The starting design is an 84-residue minibinder that lies against its target, a 4Fe-4S ferredoxin-type domain-containing protein from an unclassified Caudoviricetes virus, mainly through its third and fifth helices.

Target: MPFIDKPPYGSPCNGCGHCCRAEVCPVGAMLFEQEDNCPALTLMDNKYVCGLVAAPAAFFPHVDPSDAHKVSAAVSYLLGAGLGCDARVRGEVILNREAIDKRMGEAYSDLATKAATIILRISIRGR

Starting binder: VSRMKRIYKKIKKKYNFDELLEKFKKKKYGPHGKRFFFFVLKFDELVEKTEFKEFESLSDEEAIKILEEVYKIMAKILKKIINQ

The two are predicted to dock like this:
Amino acid sequence: MPFIDKPPYGSPCNGCGHCCRAEVCPVGAMLFEQEDNCPALTLMDNKYVCGLVAAPAAFFPHVDPSDAHKVSAAVSYLLGAGLGCDARVRGEVILNREAIDKRMGEAYSDLATKAATIILRISIRGR
Amino acid sequence: VSRMKRIYKKIKKKYNFDELLEKFKKKKYGPHGKRFFFFVLKFDELVEKTEFKEFESLSDEEAIKILEEVYKIMAKILKKIINQ
Repeated sequence: MPFIDKPPYGSPCNGCGHCCRAEVCPVGAMLFEQEDNCPALTLMDNKYVCGLVAAPAAFFPHVDPSDAHKVSAAVSYLLGAGLGCDARVRGEVILNREAIDKRMGEAYSDLATKAATIILRISIRGR
Repeated sequence: VSRMKRIYKKIKKKYNFDELLEKFKKKKYGPHGKRFFFFVLKFDELVEKTEFKEFESLSDEEAIKILEEVYKIMAKILKKIINQ
């Protein structure tokens, strides 16, 4: 299995998988009994990706297949995709942490709205 | 409106959602928990303030069933994180 170093805090995700090995996210908490080593962590093209995003049909069997891409998008937004790495390793020195946290927090509001909108519309339409 | 606001308030009372949010606010979380908390607050805001035309064709019973399912799942996740 490839080893990929965690990027610096706030830097773009590089597919290292550290956050998902360390702690199952809230969506994973809904689906799995584990609190670490998330079962949905998937190796794809030599990068670790979230299987809930990459292969949603495998994890959401009650969702109509025509909605699979919408579920993938909702999970991606809910998890904060594109905001930068928010995982910390012990002893990591984070320059400008407060500014990075503020930027990520402000940008997350739009992602949260997009995720919630998708979830509501899927739930209304079919299930 | 008042229809969706009435339904929404009934569901939040049934699942004791305001109390769960207060407990969640007081607990220190990693970034995943904090983001989920903000997601829940935004979801609340959308249900309360936004009129989805898709709800207009639903009976009260249908709308309650749909919203209950989502709030039940969110409450379960909040409880699991609070107890972690």

All structures and binding outcomes here are predictions, with no experiment behind them.

Binder helix 3 runs along the target helix spanning Tyr108 to Ile124, presenting Phe38, Phe39, Phe43 and Leu46, while its Arg35 forms a salt bridge with target Asp86. Binder helix 5 covers the target's Pro26, Ala29 and Met30. Each trial changes the parent, meaning the best design so far.

## Trial 1

Following Phe36→Trp, Phe43→Tyr and Ile73→Asn, the target is predicted to be bound worse than by the parent, which stays. Trp36 and Asn73 gain hydrogen bonds to the target backbone at Val24 and Ala29, respectively. However, Tyr43 trades target Ala116 for Met30, Asn73 gives up packing on Met30, and the binder shifts. Lost packing may outweigh the new bonds, though no single change can be blamed.

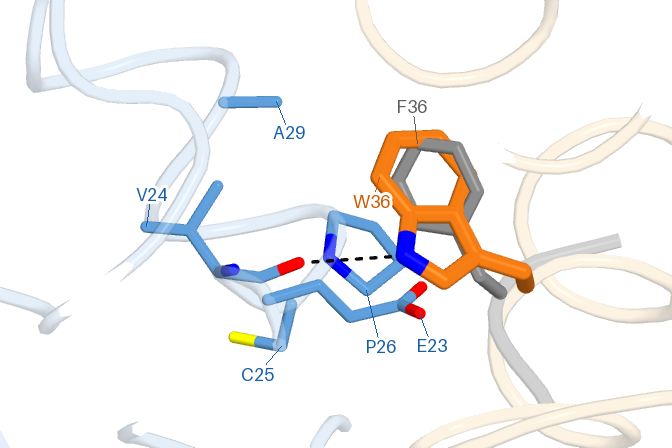
Phe36→Trp near target Val24, Cys25, Pro26 and Ala29, with the old binder overlaid on the new pose (old side chain gray, new orange, target residues blue). Here and below, any dashes link polar atoms that lie close in one sampled model; only those that persist from model to model count as bonds in the text.

## Trial 2

The sequence containing Phe55→Glu is predicted to bind far more loosely and is dropped. In helix 4, Phe55 rests against target Ile124; with glutamate, the binder cannot be placed reliably. A charge is probably a poor partner for this hydrophobic spot.

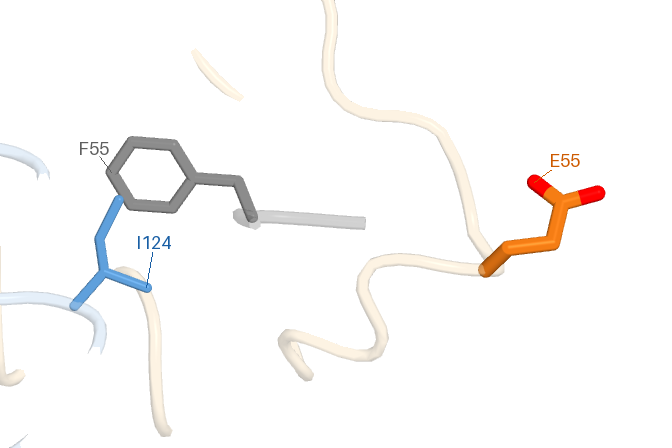
Phe55→Glu beside target Ile124, with the variant overlaid on the parent's pose.

## Trial 3

The variant with Leu46→Asn, Phe52→Val and Leu67→Trp is computed to lower affinity sharply and is set aside. Asn46 exchanges packing on target Ala116 for a hydrogen bond to target Ser109, while Val52 and Trp67 both contact target Leu120. Making position 46 polar could be costly, but the effects cannot be separated.

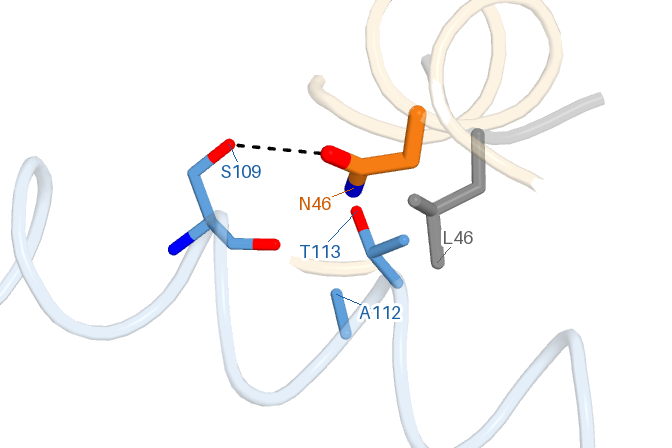
Leu46→Asn near target Ser109, Ala112 and Thr113, with the old binder overlaid on the new pose.

## Trial 4

After Phe52→Trp, predicted binding is about as good as the parent's, so Phe52 stays. The larger ring in this binder loop extends from target Leu120 to Thr117 and Arg121, without evident benefit.

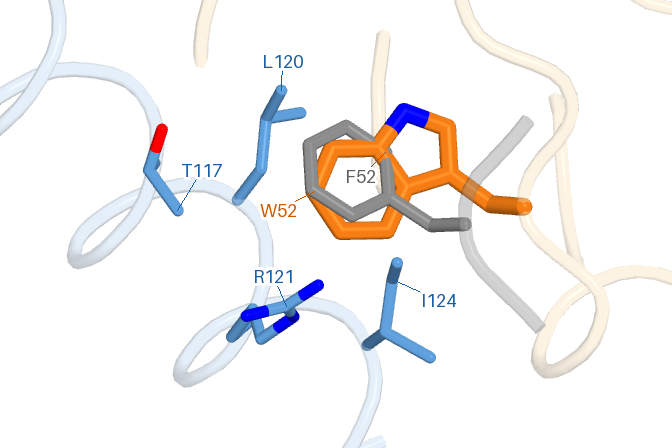
Phe52→Trp beside target Thr117, Leu120 and Arg121.

## Trial 5

The sequence containing Tyr8→Lys, His32→Arg and Val70→Phe is predicted to bind more tightly and becomes the parent. His32 lies against target Glu23, Cys25 and Pro26, whereas the longer Arg32 donates hydrogen bonds to the target backbone at Cys19 and Glu23. Phe70 packs against target Ile119 and Ser123, which valine only grazes. Position 8, in helix 1, makes no lasting target contact either way. The credit belongs to the set.

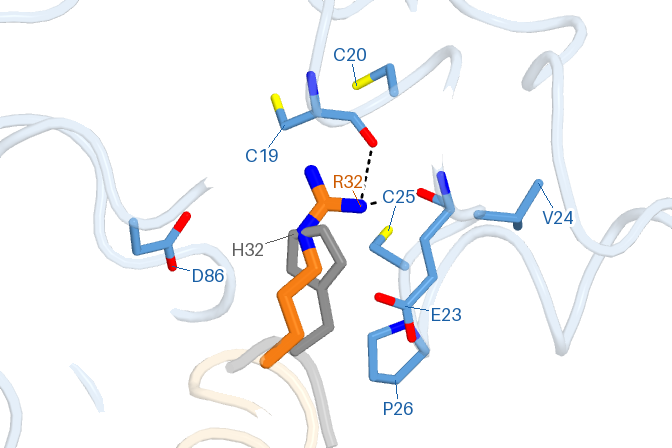
His32→Arg beside target Cys19, Glu23 and Cys25.

## Trial 6

Variant Phe38→Ile is predicted to enhance affinity and is carried forward. Both side chains meet target Tyr108, but binder Phe39 now also reaches target Ala112, and binder Phe52 and Phe70 gain packing too. The smaller residue may let helix 3 settle more closely.

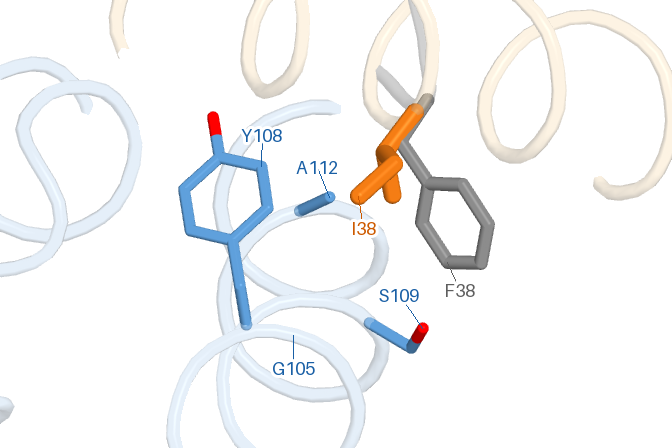
Phe38→Ile beside target Tyr108 and Ala112.

## Trial 7

Following Phe70→Leu, the target is expected to be bound better, and this becomes the parent. Leucine only brushes target Ile119, Leu120 and Ser123, where the ring packs firmly. Meanwhile, binder Lys42 regains a hydrogen bond to target Ser109, binder Val47 returns to target Leu120, and binder Ile66 reaches target Arg127. Less bulk here may improve the fit elsewhere.

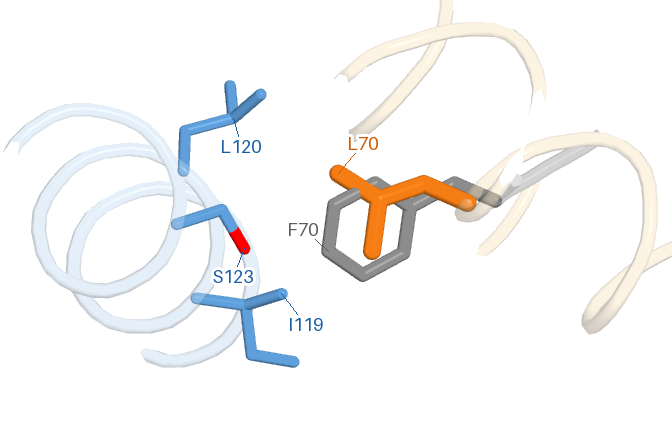
Phe70→Leu near target Ile119, Leu120 and Ser123.

## Trial 8

The sequence containing Arg32→Lys binds with about unchanged tightness in the model, and Arg32 stays. Lysine keeps the hydrogen bonds to the target backbone at Cys19 and Glu23, suggesting that either long, positive donor serves.

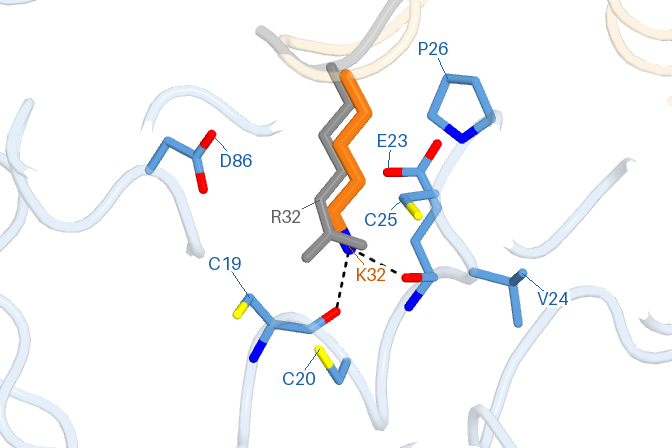
Arg32→Lys beside target Cys19, Glu23 and Cys25.

## Trial 9

Variant Leu67→Tyr is predicted to lower affinity and is dropped. Both versions of this helix 5 residue scarcely reach target Leu120, so the contacts do not explain the loss.

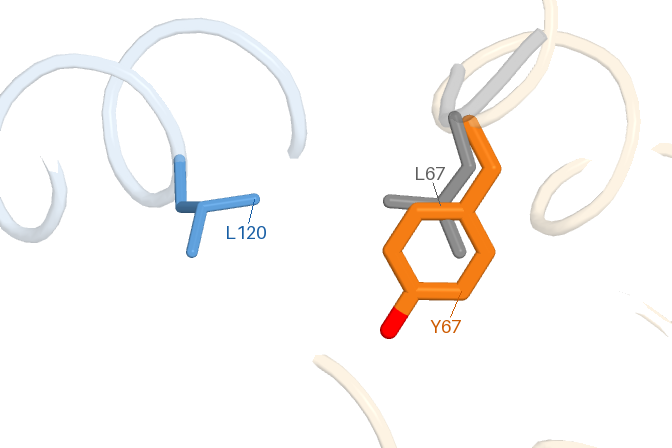
Leu67→Tyr near target Leu120.

## Trial 10

With Ile81→Val, the target should be bound about as well as by the parent, according to the prediction, and Ile81 stays. Shortening this residue near the end of helix 5 removes its contact with target Pro26, which apparently contributes little.

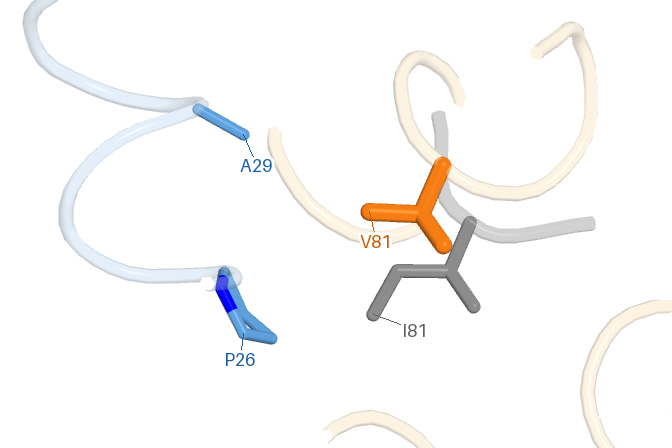
Ile81→Val near target Pro26 and Ala29.

## Trial 11

The sequence containing Arg35→Tyr is predicted to bind much more loosely and is dropped. Besides its salt bridge to target Asp86, arginine hydrogen-bonds to the backbone of target Leu79 and leans on target Tyr108. Neutral tyrosine bonds to the backbone of target Leu83 instead, and the binder shifts, pulling its Ile38 off target Tyr108. Arg35 probably holds helix 3 in register.

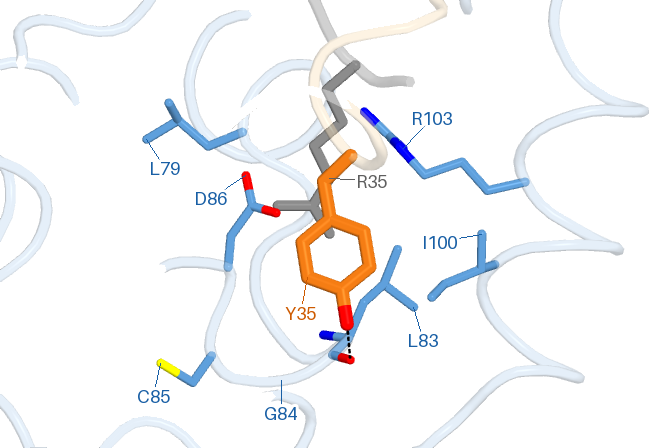
Arg35→Tyr near target Leu79, Leu83 and Asp86, with the old binder overlaid on the new pose.

## Trial 12

Variant Leu46→Trp strongly lowers computed affinity, so Leu46 stays. Leucine fits against target Ala116, Thr117 and Leu120; tryptophan loses Ala116, as asparagine does in trial 3. The site seems to need a hydrophobic side chain of moderate size.

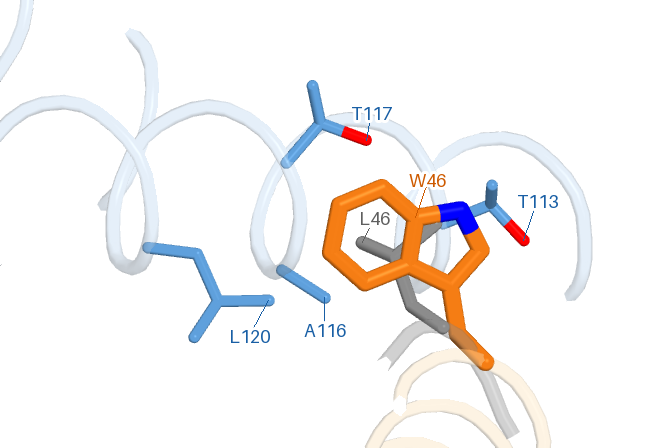
Leu46→Trp near target Ala116, Thr117 and Leu120.

## Trial 13

Following Ile73→Val, predicted binding roughly matches that of the parent, which is retained. Unlike the earlier asparagine, valine preserves helix 5's hydrophobic contact with target Met30 at this position.

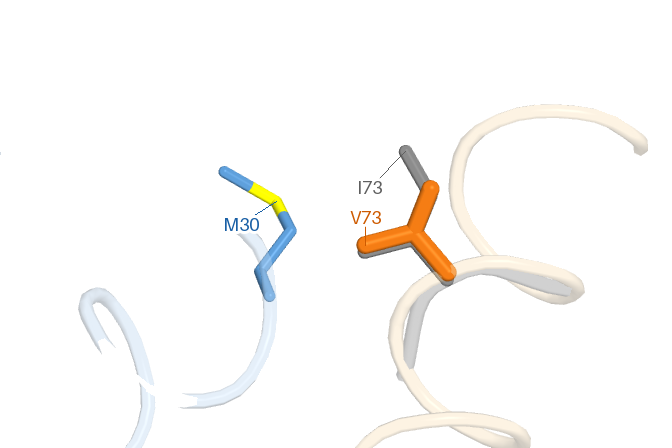
Ile73→Val beside target Met30.

## Trial 14

The sequence containing Phe52→Tyr is modelled as binding about equally tightly and is not adopted. Tyrosine adds a hydrogen bond to target Thr117 and keeps target Leu120, but loses target Arg121. The bond may merely replace one made with water.

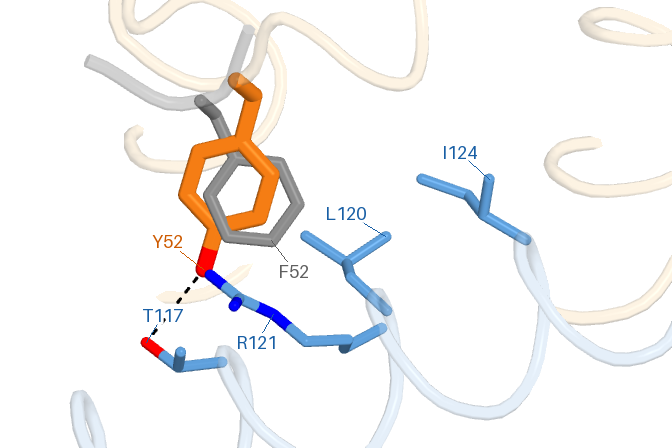
Phe52→Tyr near target Thr117, Leu120 and Arg121.

## Trial 15

Variant Phe39→Leu is predicted to reduce affinity greatly and is dropped. The ring fills a hydrophobic pocket lined by target Leu78, Ala112, Ala115, Ala116 and Ile119. Leucine keeps only Leu78 of these and touches target Met30 instead, so it is probably too small to fill the pocket.

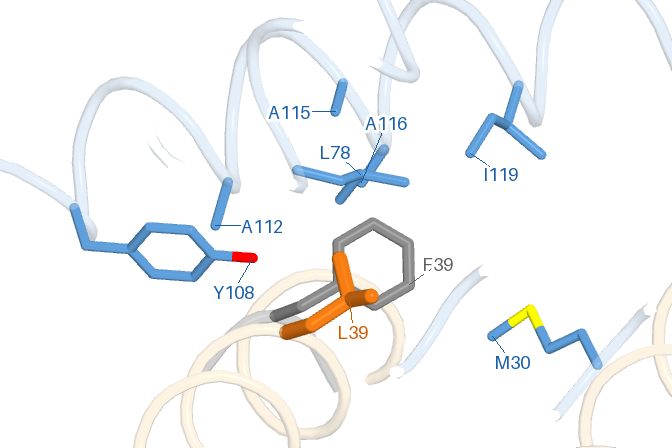
Phe39→Leu near target Met30, Leu78, Ala112, Ala115, Ala116 and Ile119.

## Trial 16

After Val47→Trp, the target is expected to be bound worse, and Val47 stays. Despite its size, tryptophan makes less contact with target Leu120 than valine does. Binder Lys80 also loses its hold on target Ala29 and Phe32, suggesting that the bulk disturbs helix 5's seating.

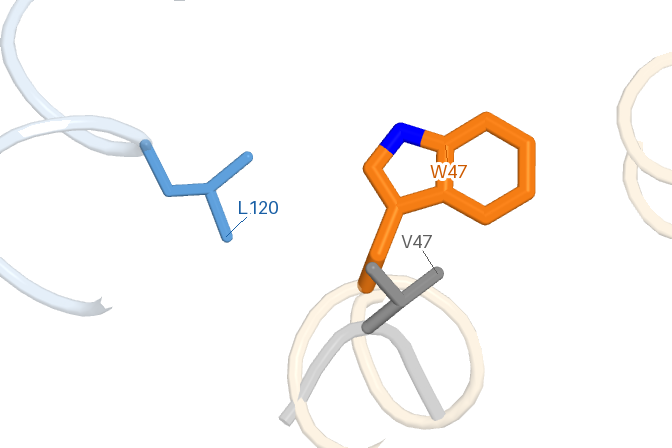
Val47→Trp near target Leu120.

## Trial 17

The sequence containing Phe39→Lys is predicted to bind far more loosely and is discarded. No dependable pose emerges. Lysine, like leucine, lacks the ring that fills the pocket, and it would also bury a charge among nonpolar target residues.

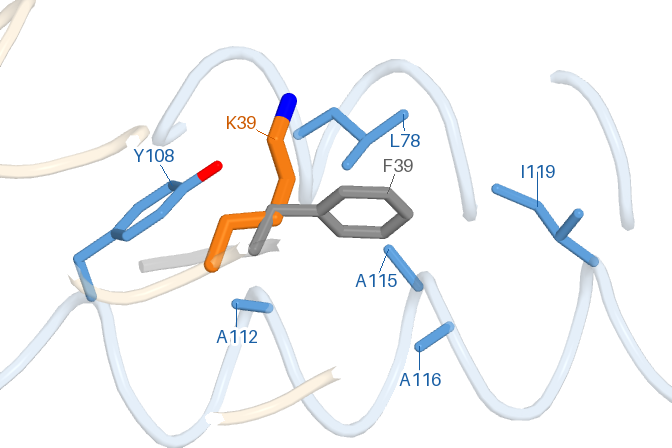
Phe39→Lys near target Leu78, Ala112, Ala115, Ala116 and Ile119.

## Trial 18

The variant with Pro31→Ser, Val47→Thr and Gln84→Glu roughly preserves predicted affinity, and the parent stays. Ser31 adds a hydrogen bond to target Asp86, and Thr47, shaped like valine, still meets target Leu120. At the binder's C-terminus, Glu84 brings negative charge near target Glu23 and Glu35. These effects may be small or may cancel.

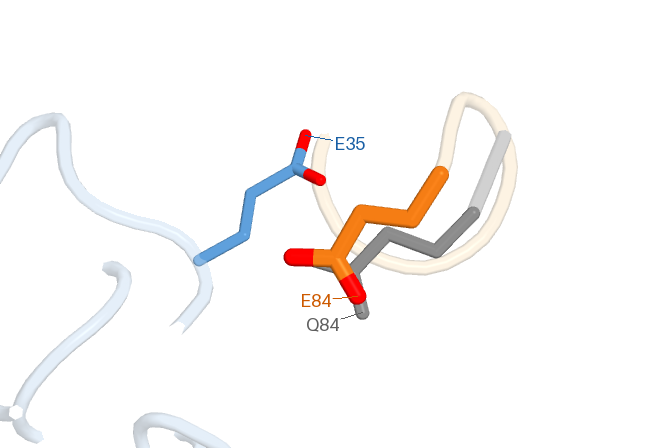
Gln84→Glu beside target Glu35.

## The final design

The best design comes from trial 7 and carries Tyr8→Lys, His32→Arg, Phe38→Ile and Val70→Leu relative to the start. It is predicted to bind far better than the starting design, with a confidently modelled interface.

Final binder: VSRMKRIKKKIKKKYNFDELLEKFKKKKYGPRGKRFFIFVLKFDELVEKTEFKEFESLSDEEAIKILEELYKIMAKILKKIINQ

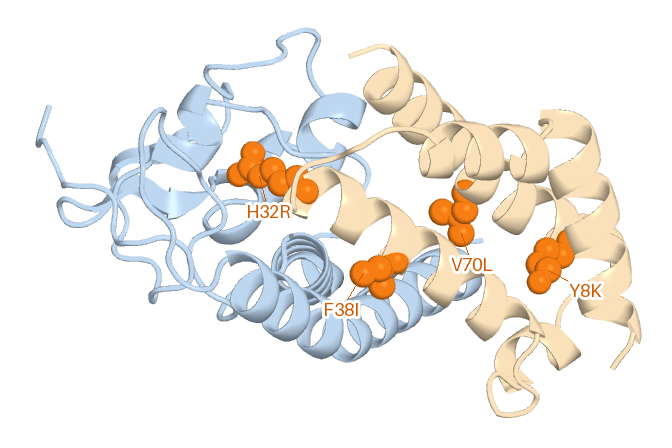
The final complex, with the target pale blue, the binder pale orange and side chains that differ from the start as orange spheres.

## What the target wants

The predictions favor a hydrophobic face fitted to the target helix from Tyr108 to Ile124. On the binder, that means phenylalanine at 39 for the alanine-lined pocket, leucine at 46 against target Ala116, and phenylalanine at 55 against target Ile124. Isoleucine at 38 and leucine at 70 each outperform phenylalanine. Position 47 suits a small branched side chain, 52 accepts any of the aromatics tried, and 73 takes isoleucine or valine.

At the start of helix 3, the predictions favor positive charge: Arg35 paired with target Asp86, and probably arginine or lysine at 32 to reach the target backbone at Cys19 and Glu23.

They disfavor charge at binder positions 39 and 55, a smaller residue at 39, tyrosine at 35, and large rings at 46, 47 or 67. Nor do they reward extra hydrogen bonds that come at the cost of hydrophobic packing.